# Changes to a minibinder against a HicB-like antitoxin domain

The site on this HicB-like antitoxin domain-containing protein posed a problem of mixed chemistry. Its helices set methionine, valine and tyrosine among polar and acidic side chains, while a glycine-rich loop and the adjoining strand offered backbone groups and further polar residues. A binder had to cover nonpolar surface while compensating the polar groups for any water it displaced.

Target sequence: MLKSYPVIFHKEEEGYWVEFPEFGGGTQGEDLEEAMKNARQMLESVLASYLDEGLVLPISSDIQKISVEDGFATMIQADPSPYLKNNKAIRKNVTVPEWLIRLADRDRVNYSEVLTKALEKKLQL

Starting binder, 82 residues: DIEIWFKVFERMLKFQLSLFAKKFGLSDKKKQEIFDEVLKMVPTGDLAFAIRIKGKSLIIKTQNGNEYEVNKDDNFIVKKIK

The predicted pose of the binder on its target:
């Protein structure tokens, strides 16, 4: 699952300071590459905290509407999956119309994969 | 909800402290001790505004204007400095 959020970079004497408009806080790096890596990893960790707590993820801000006086904004794509505490698959019993199950079995549909993607879409993830 | 925001703060603190510990070669035990002491000193209702590594210091600024520092030259003792 990939999510994209804007991030603000500020050049400082010893590297970069990085801010997260939707989440607050920030991180840093000694150069741009380190700052980008740390920003992605912190974003992944924070997103995982939201998901682990059952929270709705903030809507990503429109980068064109972010005003930056002394730096620049860019989009960072992050995958929180490695940081999730409760990423273990669990069983859930469901009832699906028999005619649909027969078609799905004919086509060898992976029920877990389809259900997972449908839930992610429904929850806007 | 204050409990939820505190968990986000804990996650951000853990991340920044891991970078700080890597920079100065701190053991996992020392890192955990610093983490626990920060959580003890920062009141639950005073969420961190910024957690920054600057030079030899990890600096924590909170929404109520409190400020805490962990510095290499002080053997990584957590101090309230403001």
């Amino acid at each position: 699952m990939l999510k994209s959020y804007p991030v603000i970079f500020h050049k400082e004497e010893e590297g970069y300071w990085v801010e997260f408009p939707e989440f607050g806080g920030g991180t840093q790096g000694e150069d741009l590459e380190e700052a980008m890596k740390n920003a992605r990893q912190m974003l992944e960790s924070v997103l995982a905290s939201y998901l682990d707590e059952g929270l709705v993820l903030p809507i990503s801000s429109d980068i064109q509407k972010i005003s930056v006086e002394d730096g620049f904004a860019t989009m960072i794509q992050a995958d929180p999956s490695p940081y999730l505490k409760n990423n273990k698959a669990i069983r859930k019993n469901v009832t699906v119309p028999e005619w649909l199950i027969r078609l799905a079995d004919r086509d060898r549909v992976n029920y877990s994969e389809v259900l997972t993607k449908a839930l992610e879409k429904k929850l806007q993830l | 909800d204050i409990e939820i925001w505190f968990k986000v703060f804990e996650r951000m603190l853990k991340f920044q402290l891991s970078l700080f510990a890597k920079k100065f070669g701190l053991s996992d035990k020392k890192k955990q001790e610093i983490f626990d002491e920060v959580l003890k000193m920062v009141p639950t209702g005073d969420l961190a505004f910024a957690i920054r590594i600057k030079g030899k210091s990890l600096i924590i600024k909170t929404q109520n204007g409190n400020e805490y520092e962990v510095n290499k030259d002080d053997n990584f003792i957590v101090k309230k400095i403001k």

All structures and binding changes described here were computational predictions, not experimental observations.

The starting binder laid its first helix along the site. From that helix, Val8 met target Tyr50, Met12 and Phe15 gathered around target Met42, and Gln16 hydrogen-bonded to target Thr27 and Gln28. On the binder's first strand, Arg52 paired with target Glu12 and Ile53 lay against target Gln28. Each trial was made from the best design so far and compared with it, and changes were carried forward only when they came out ahead.

## Trial 1: L19K and R52F

L19K with R52F came out far behind the starting design in the prediction. Binder Leu19 had rested against target Asn38, whereas lysine found no lasting partner. Binder Arg52 had formed a salt bridge with target Glu12 and leaned on target Trp17. Phenylalanine, which cannot pair charges, met target Glu34 instead, and the binder sat differently. The lost salt bridge was a plausible cause, though neither change was tested alone.

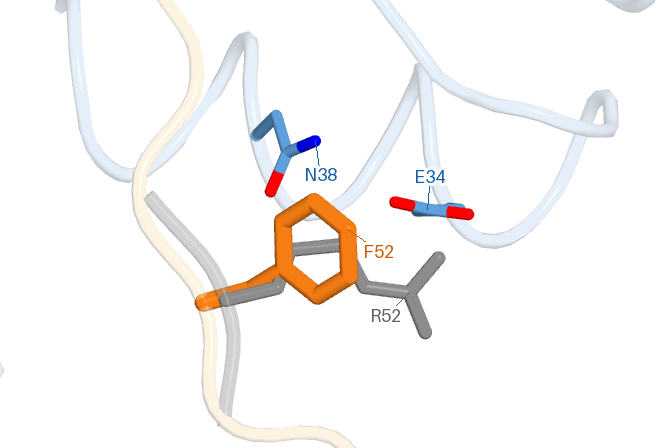
R52F with the old binder laid onto the new pose, showing the old side chain in gray, the new one in orange, and target Glu34 and Asn38 in blue. Each close-up shows one of several predicted models, with close polar atoms joined by dashes; some don't hold up in repeat predictions, and the text doesn't count them.

## Trial 2: Q16H and I53S

The prediction put Q16H with I53S far behind the start. Binder Gln16 had hydrogen-bonded to target Thr27 and Gln28, and binder Ile53 had held that same Gln28 through both backbone and side chain. The variant could not be placed reliably, perhaps because both changes disturbed the grip on one target strand.

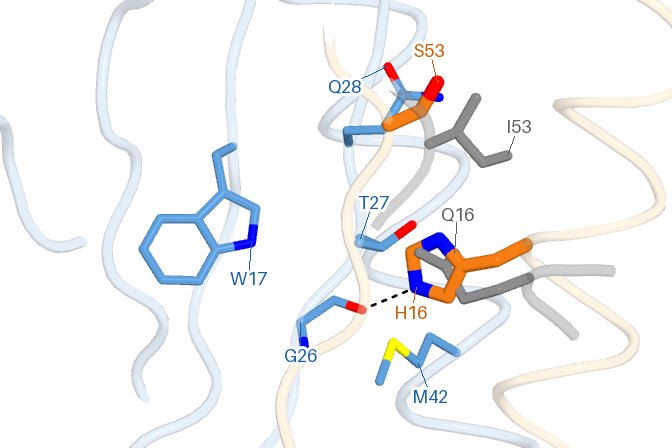
Q16H and I53S beside target Trp17, Gly26, Thr27, Gln28 and Met42.

## Trial 3: Q16L

Q16L alone left the design far behind in the prediction, with no dependable binding geometry. Leucine might have suited nearby target Met42, but its side chain could not replace the hydrogen bonds to target Thr27 and Gln28. This suggested that nonpolar bulk was not enough here.

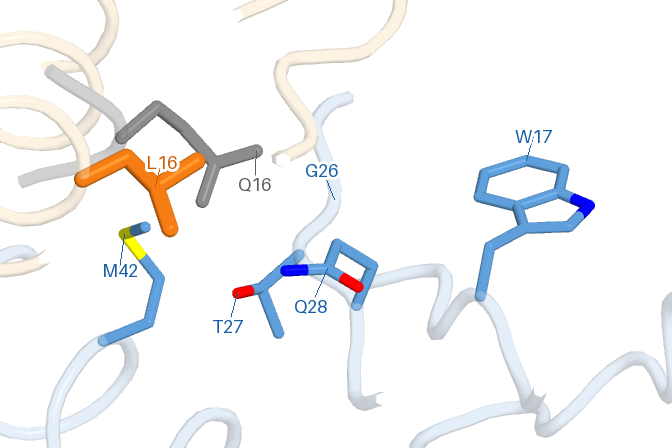
Q16L among target Thr27, Gln28 and Met42.

## Trial 4: Q16S and I53M

Together, Q16S and I53M fell far behind the start in the prediction, and the binder's placement was uncertain. Serine can hydrogen-bond, but it was probably too short to reach target Thr27 and Gln28 as glutamine had. Any effect of swapping the strand's branched isoleucine for flexible methionine could not be separated out.

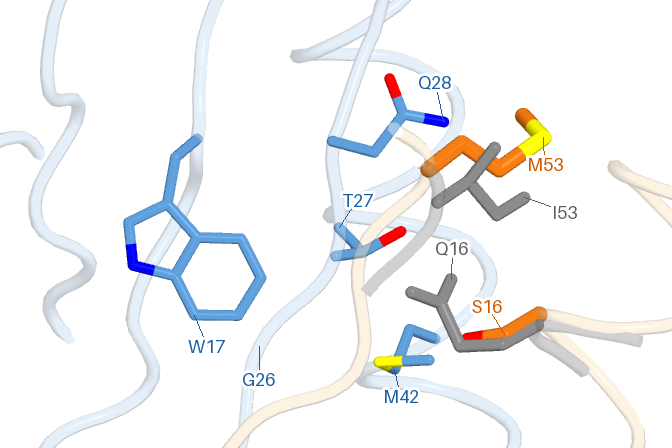
Q16S and I53M with target Trp17, Thr27, Gln28 and Met42.

## Trial 5: F15W and I51S

The variant carrying F15W and I51S came out behind in the prediction. Binder Trp15 covered the same target residues as phenylalanine had, Asn38, Gln41 and Met42, and binder Ser51, like the isoleucine before it, only grazed the target. Elsewhere, binder Met12 lost target Phe23 and binder Leu19 lost target Asn38. The larger ring may have nudged the helix, or serine may have supported the strand less well.

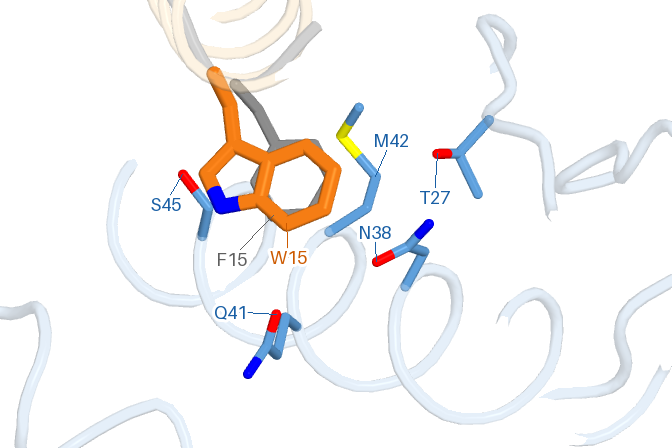
F15W against target Asn38, Gln41, Met42 and Ser45.

## Trial 6: Q16E

With Q16E, the design landed far behind the start in the prediction. Glutamate kept the hydrogen bonds to target Thr27 and Gln28 and the contact with target Met42. Binder Ile4 and Val8 even gained target Tyr50 and Val46, respectively, so the contacts did not explain the result. One possibility was the cost of partly burying a negative charge where a neutral amide had been.

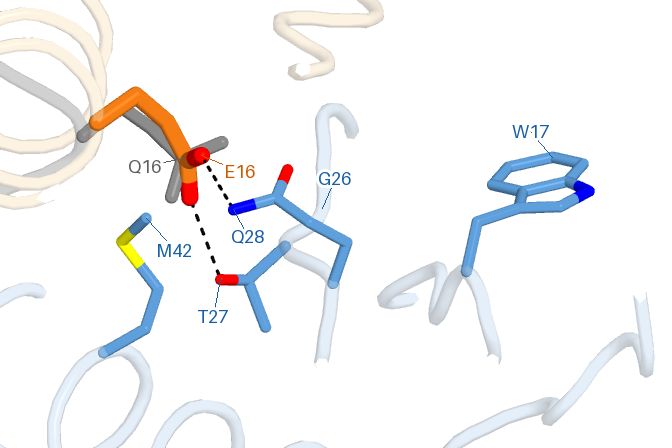
Q16E next to target Gly26, Thr27, Gln28 and Met42.

## Trial 7: W5Y and V8Q

W5Y plus V8Q finished behind the start in the prediction. Binder Trp5 had brushed target Tyr50, while its replacement made no persistent contact. Binder Gln8 still lay against target Tyr50, but binder Met12 lost target Phe23 and Val46. A polar amide may have suited this nonpolar patch less well than valine, although the smaller ring at position 5 could also have mattered.

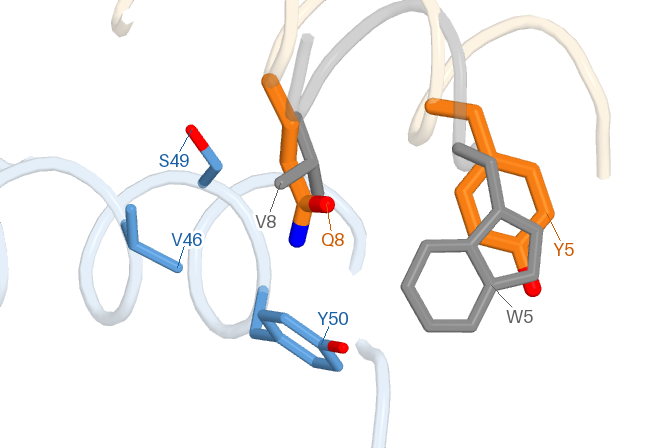
V8Q and W5Y near target Val46, Ser49 and Tyr50.

## Trial 8: F49E and A50M

F49E with A50M came out ahead of the start in the prediction. On the binder strand, Phe49 had only skimmed target Gly25, whereas Glu49 made a backbone-to-backbone hydrogen bond with it. Binder Met50 reached target Trp17, which the short alanine had not engaged. Binder Ile4 and Val8 also gained target Tyr50 and Val46, though binder Glu3 came near the like charge of target Glu53.

A better-seated strand and methionine's fit against an aromatic ring were both reasonable explanations. Because the new hydrogen bond used the backbone, it did not show a need for glutamate itself. Both changes were carried forward.

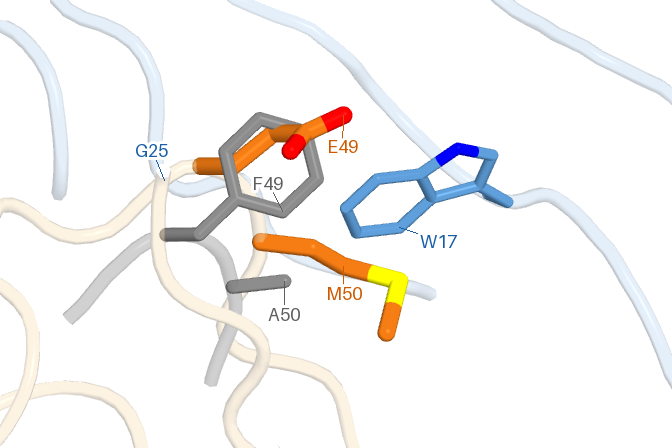
F49E and A50M alongside target Trp17 and Gly25.

## Trial 9: F6R

Adding F6R moved the design ahead of the best design so far in the prediction. Neither residue at this helix position held a steady contact with the target, so any effect was presumably indirect. Binder Trp5 settled against target Tyr50 and Leu55, binder Ile4 shifted from target Tyr50 to Glu53, and binder Glu3 no longer sat near that glutamate. These adjustments may have outweighed the lost salt bridge between binder Lys7 and target Glu53. F6R was kept alongside F49E and A50M.

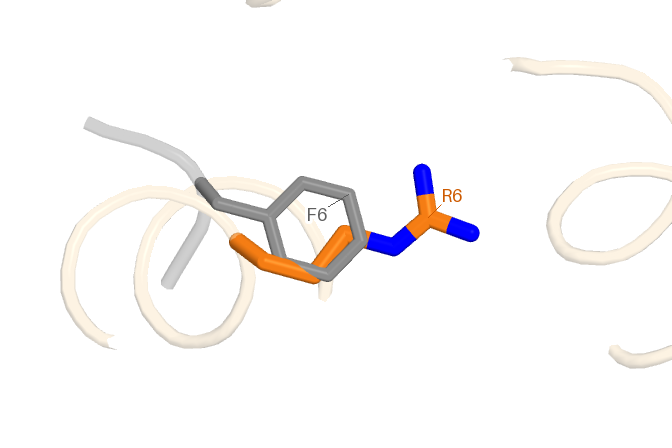
F6R, with no target residue close enough to be drawn.

## Trial 10: F15L and L19N

In the prediction, F15L with L19N fell behind the best design so far. Binder Leu15 retained target Gln41 and Met42 but not Asn38, and binder Asn19 made only glancing contact with that asparagine. Binder Met12 also lost target Phe23 and Gly24. Thinner coverage of the target helix probably cost more than was regained when binder Lys7 recovered its salt bridge.

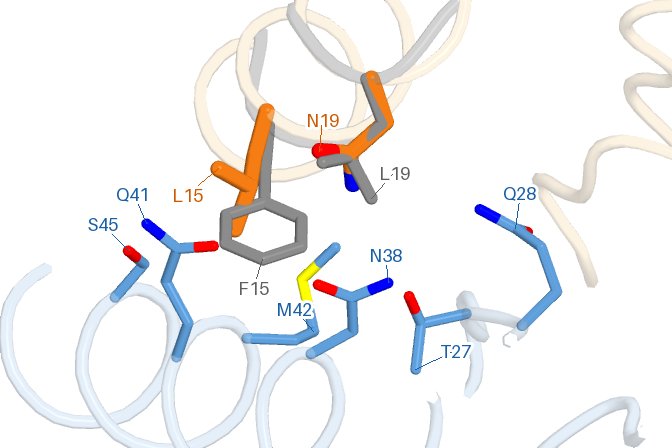
F15L and L19N facing target Asn38, Gln41 and Met42.

## Trial 11: L19Y and R52E

The pairing of L19Y and R52E came out far behind in the prediction and gave no trustworthy arrangement of the complex. Reversing the charge at binder position 52 would be expected to turn attraction to target Glu12 into repulsion. A bulkier tyrosine near target Asn38 may have added to the difficulty.

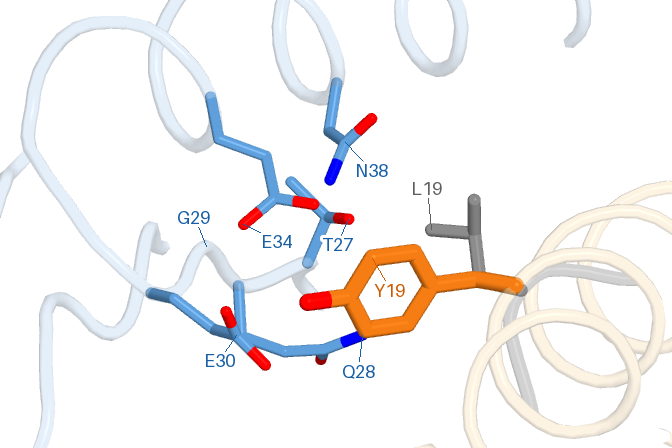
L19Y near target Thr27, Gln28, Glu34 and Asn38.

## Trial 12: Q16F

Q16F dropped far behind the best design so far in the prediction. By this stage binder Gln16 hydrogen-bonded to the backbone of target Gly26 as well as to target Thr27 and Gln28. A phenyl ring could supply none of those bonds and needed more room, which may explain why the variant had no well-defined position on the target.

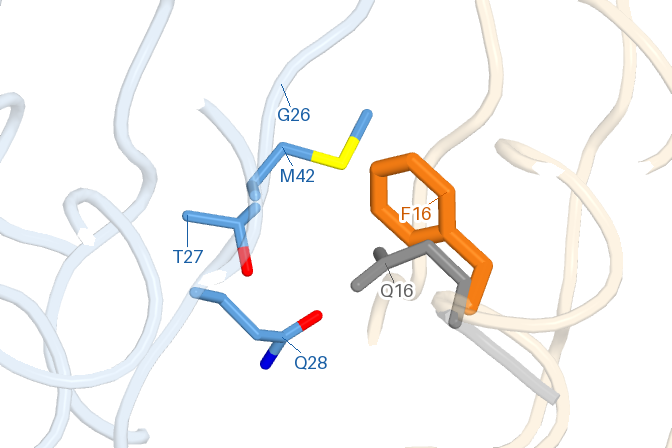
Q16F beside target Gly26, Thr27, Gln28 and Met42.

## Trial 13: R11N and I51Y

The prediction placed R11N with I51Y behind the best design so far. Binder Arg11 had stretched along target Ser45 and Ser49, hydrogen-bonding to the former's backbone and forming a salt bridge with target Asp52, albeit near the positive target Lys85. The shorter asparagine kept only the Ser49 contact. Binder Tyr51 touched target Gly25 but lacked the backbone hydrogen bond that Ile51 had by then formed there. Either loss could have contributed.

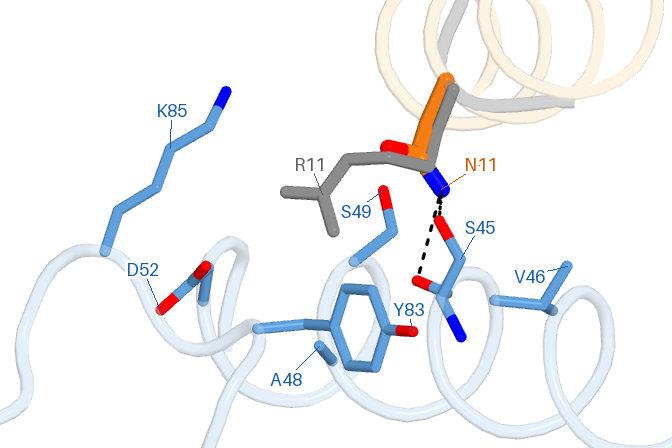
R11N with target Ser45, Ser49, Asp52 and Lys85.

## Trial 14: I51R and I53R

I51R and I53R together ended far behind in the prediction. Binder Arg51 met target Trp17 instead of bonding to target Gly25, and binder Arg53 lost hold of target Gln28. On the helix, binder Trp5 moved from target Tyr50 and Leu55 to Phe23. Isoleucine favors strand geometry, so the long, charged replacements may have pulled the strand out of alignment.

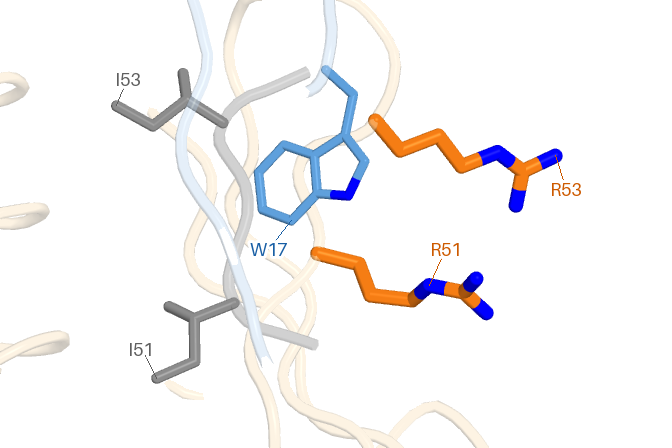
I51R and I53R near target Trp17, with the old binder laid onto the new pose.

## Trial 15: V8A and L19M

Combining V8A with L19M sent the design far behind in the prediction. Alanine removed much of the side chain that had met target Tyr50, while methionine put a more flexible chain farther along the binder helix. No reliable complex emerged, so contacts could not explain why such mild changes cost so much.

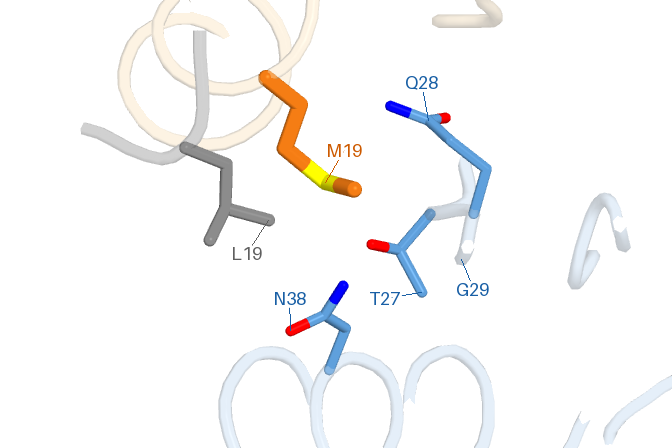
L19M beside target Thr27, Gln28, Gly29 and Asn38.

## Trial 16: V8N

On its own, V8N came out behind the best design so far in the prediction. Binder Asn8 stayed against target Tyr50, hydrogen-bonded to it, and also bonded to the backbone of target Phe23. Its neighbors rearranged, with binder Ile4 leaving target Glu53 and Leu55 and binder Trp5 trading target Tyr50 for Phe23 and Gly24. The new hydrogen bonds apparently did not repay the disturbed packing and the cost of taking an amide out of water.

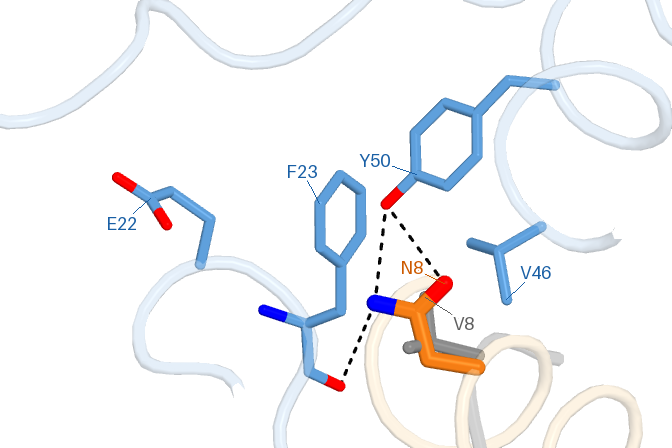
V8N among target Phe23, Val46 and Tyr50, with the old binder laid onto the new pose.

## Trial 17: F15D and I53L

F15D with I53L was far behind in the prediction. Binder Asp15 hydrogen-bonded to target Ser45 but gave up the ring's contacts with target Asn38, Gln41 and Met42. Binder Leu53 preserved both the backbone bond and the packing at target Gln28. That pointed to the exchange of a broad nonpolar ring for a small acid as the likelier cause, without isolating it.

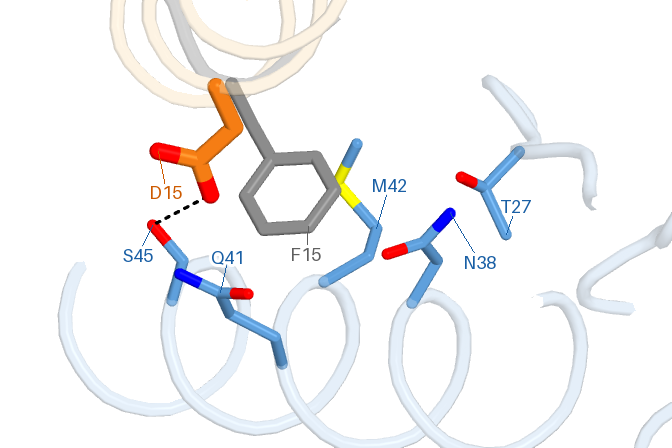
F15D facing target Asn38, Gln41, Met42 and Ser45.

## Trial 18: I4A and V8I

The prediction put I4A with V8I ahead of the best design so far. Binder Ala4 still touched target Glu53 and Leu55 despite its smaller size, and binder Ile8 kept target Tyr50 while extending to target Ser49 and Leu55. The two positions lay a helical turn apart, so moving bulk from one to the other may have improved their joint fit. Both changes were retained.

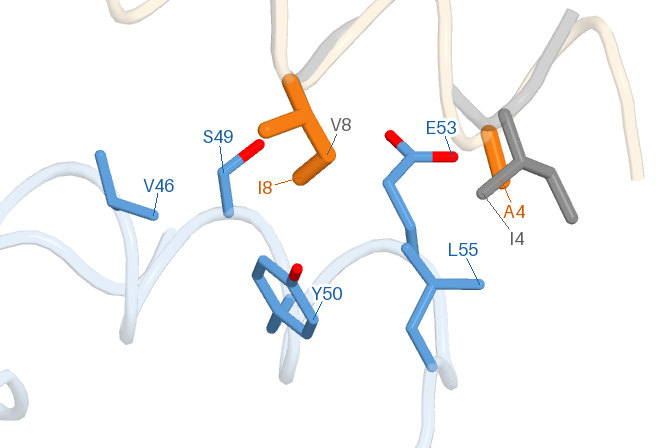
V8I and I4A against target Ser49, Tyr50, Glu53 and Leu55.

## Trial 19: L19K and R52Y

With L19K and R52Y, the design came out far behind in the prediction, and its position on the target was unresolved. Binder Leu19 had by then only a faint contact with the target, whereas binder Arg52 still engaged target Glu12 and Trp17. Tyrosine could not preserve the salt bridge, a plausible reason for the outcome, though the lysine may also have been costly.

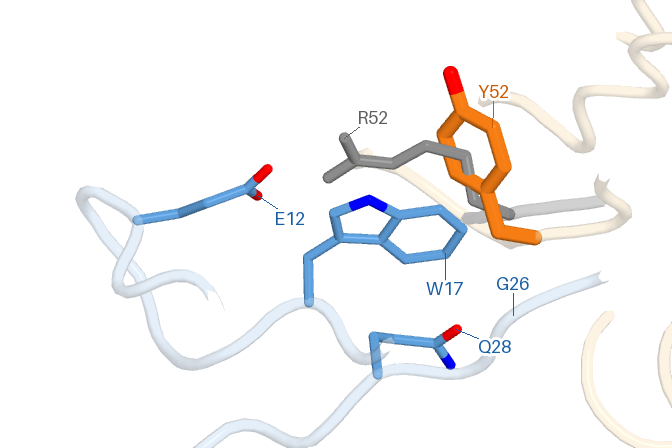
R52Y with target Glu12, Trp17, Gly26 and Gln28.

## The design with I4A, F6R, V8I, F49E and A50M

The best design overall was that of trial 18. It came out far ahead of the start in the prediction, and its interface was modelled with confidence.

Final sequence: DIEAWRKIFERMLKFQLSLFAKKFGLSDKKKQEIFDEVLKMVPTGDLAEMIRIKGKSLIIKTQNGNEYEVNKDDNFIVKKIK

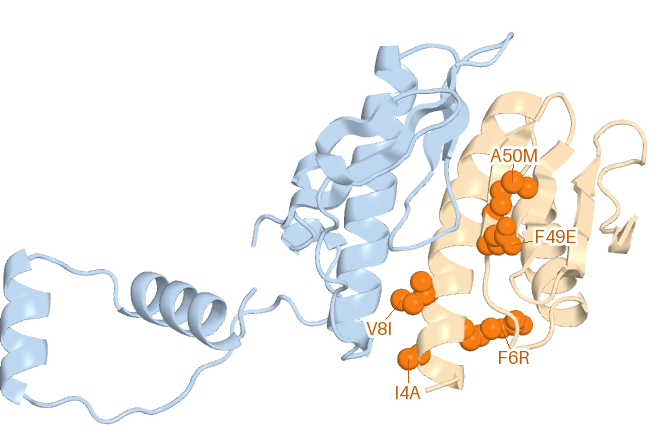
The whole final complex, with the target in pale blue, the binder in pale orange, and the side chains that differ from the start as orange spheres.

## What this target wanted from a binder

On the binder helix, the predictions most clearly favored Gln16, a neutral amide long enough to hydrogen-bond with target Gly26, Thr27 and Gln28. Leucine, phenylalanine and even the similarly shaped glutamate each fell far behind as single changes. The favored helix also had a nonpolar face, with Trp5 and Ile8 against target Tyr50 and Leu55, Phe15 across target Asn38, Gln41 and Met42, and Met12, which was never varied, between target Phe23 and Met42. Binder Arg11 supplied reach to target Ser45. Alanine sufficed at position 4 alongside Ile8, and arginine was preferred to phenylalanine at position 6, outside the contact surface.

On the binder strand, the predictions favored backbone hydrogen bonds from positions 49 and 51 to target Gly25 and from position 53 to target Gln28. These went with Met50 against target Trp17 and a positive Arg52 beside target Glu12. Leucine was best left at binder position 19, although that preference, like those on the strand, rested on paired changes.

The designs that fell behind marked what to avoid in the binder: replacing Gln16, putting a polar or very small residue at position 8, resizing or charging position 15, shortening Arg11, removing the positive charge at 52, or placing arginines at both 51 and 53.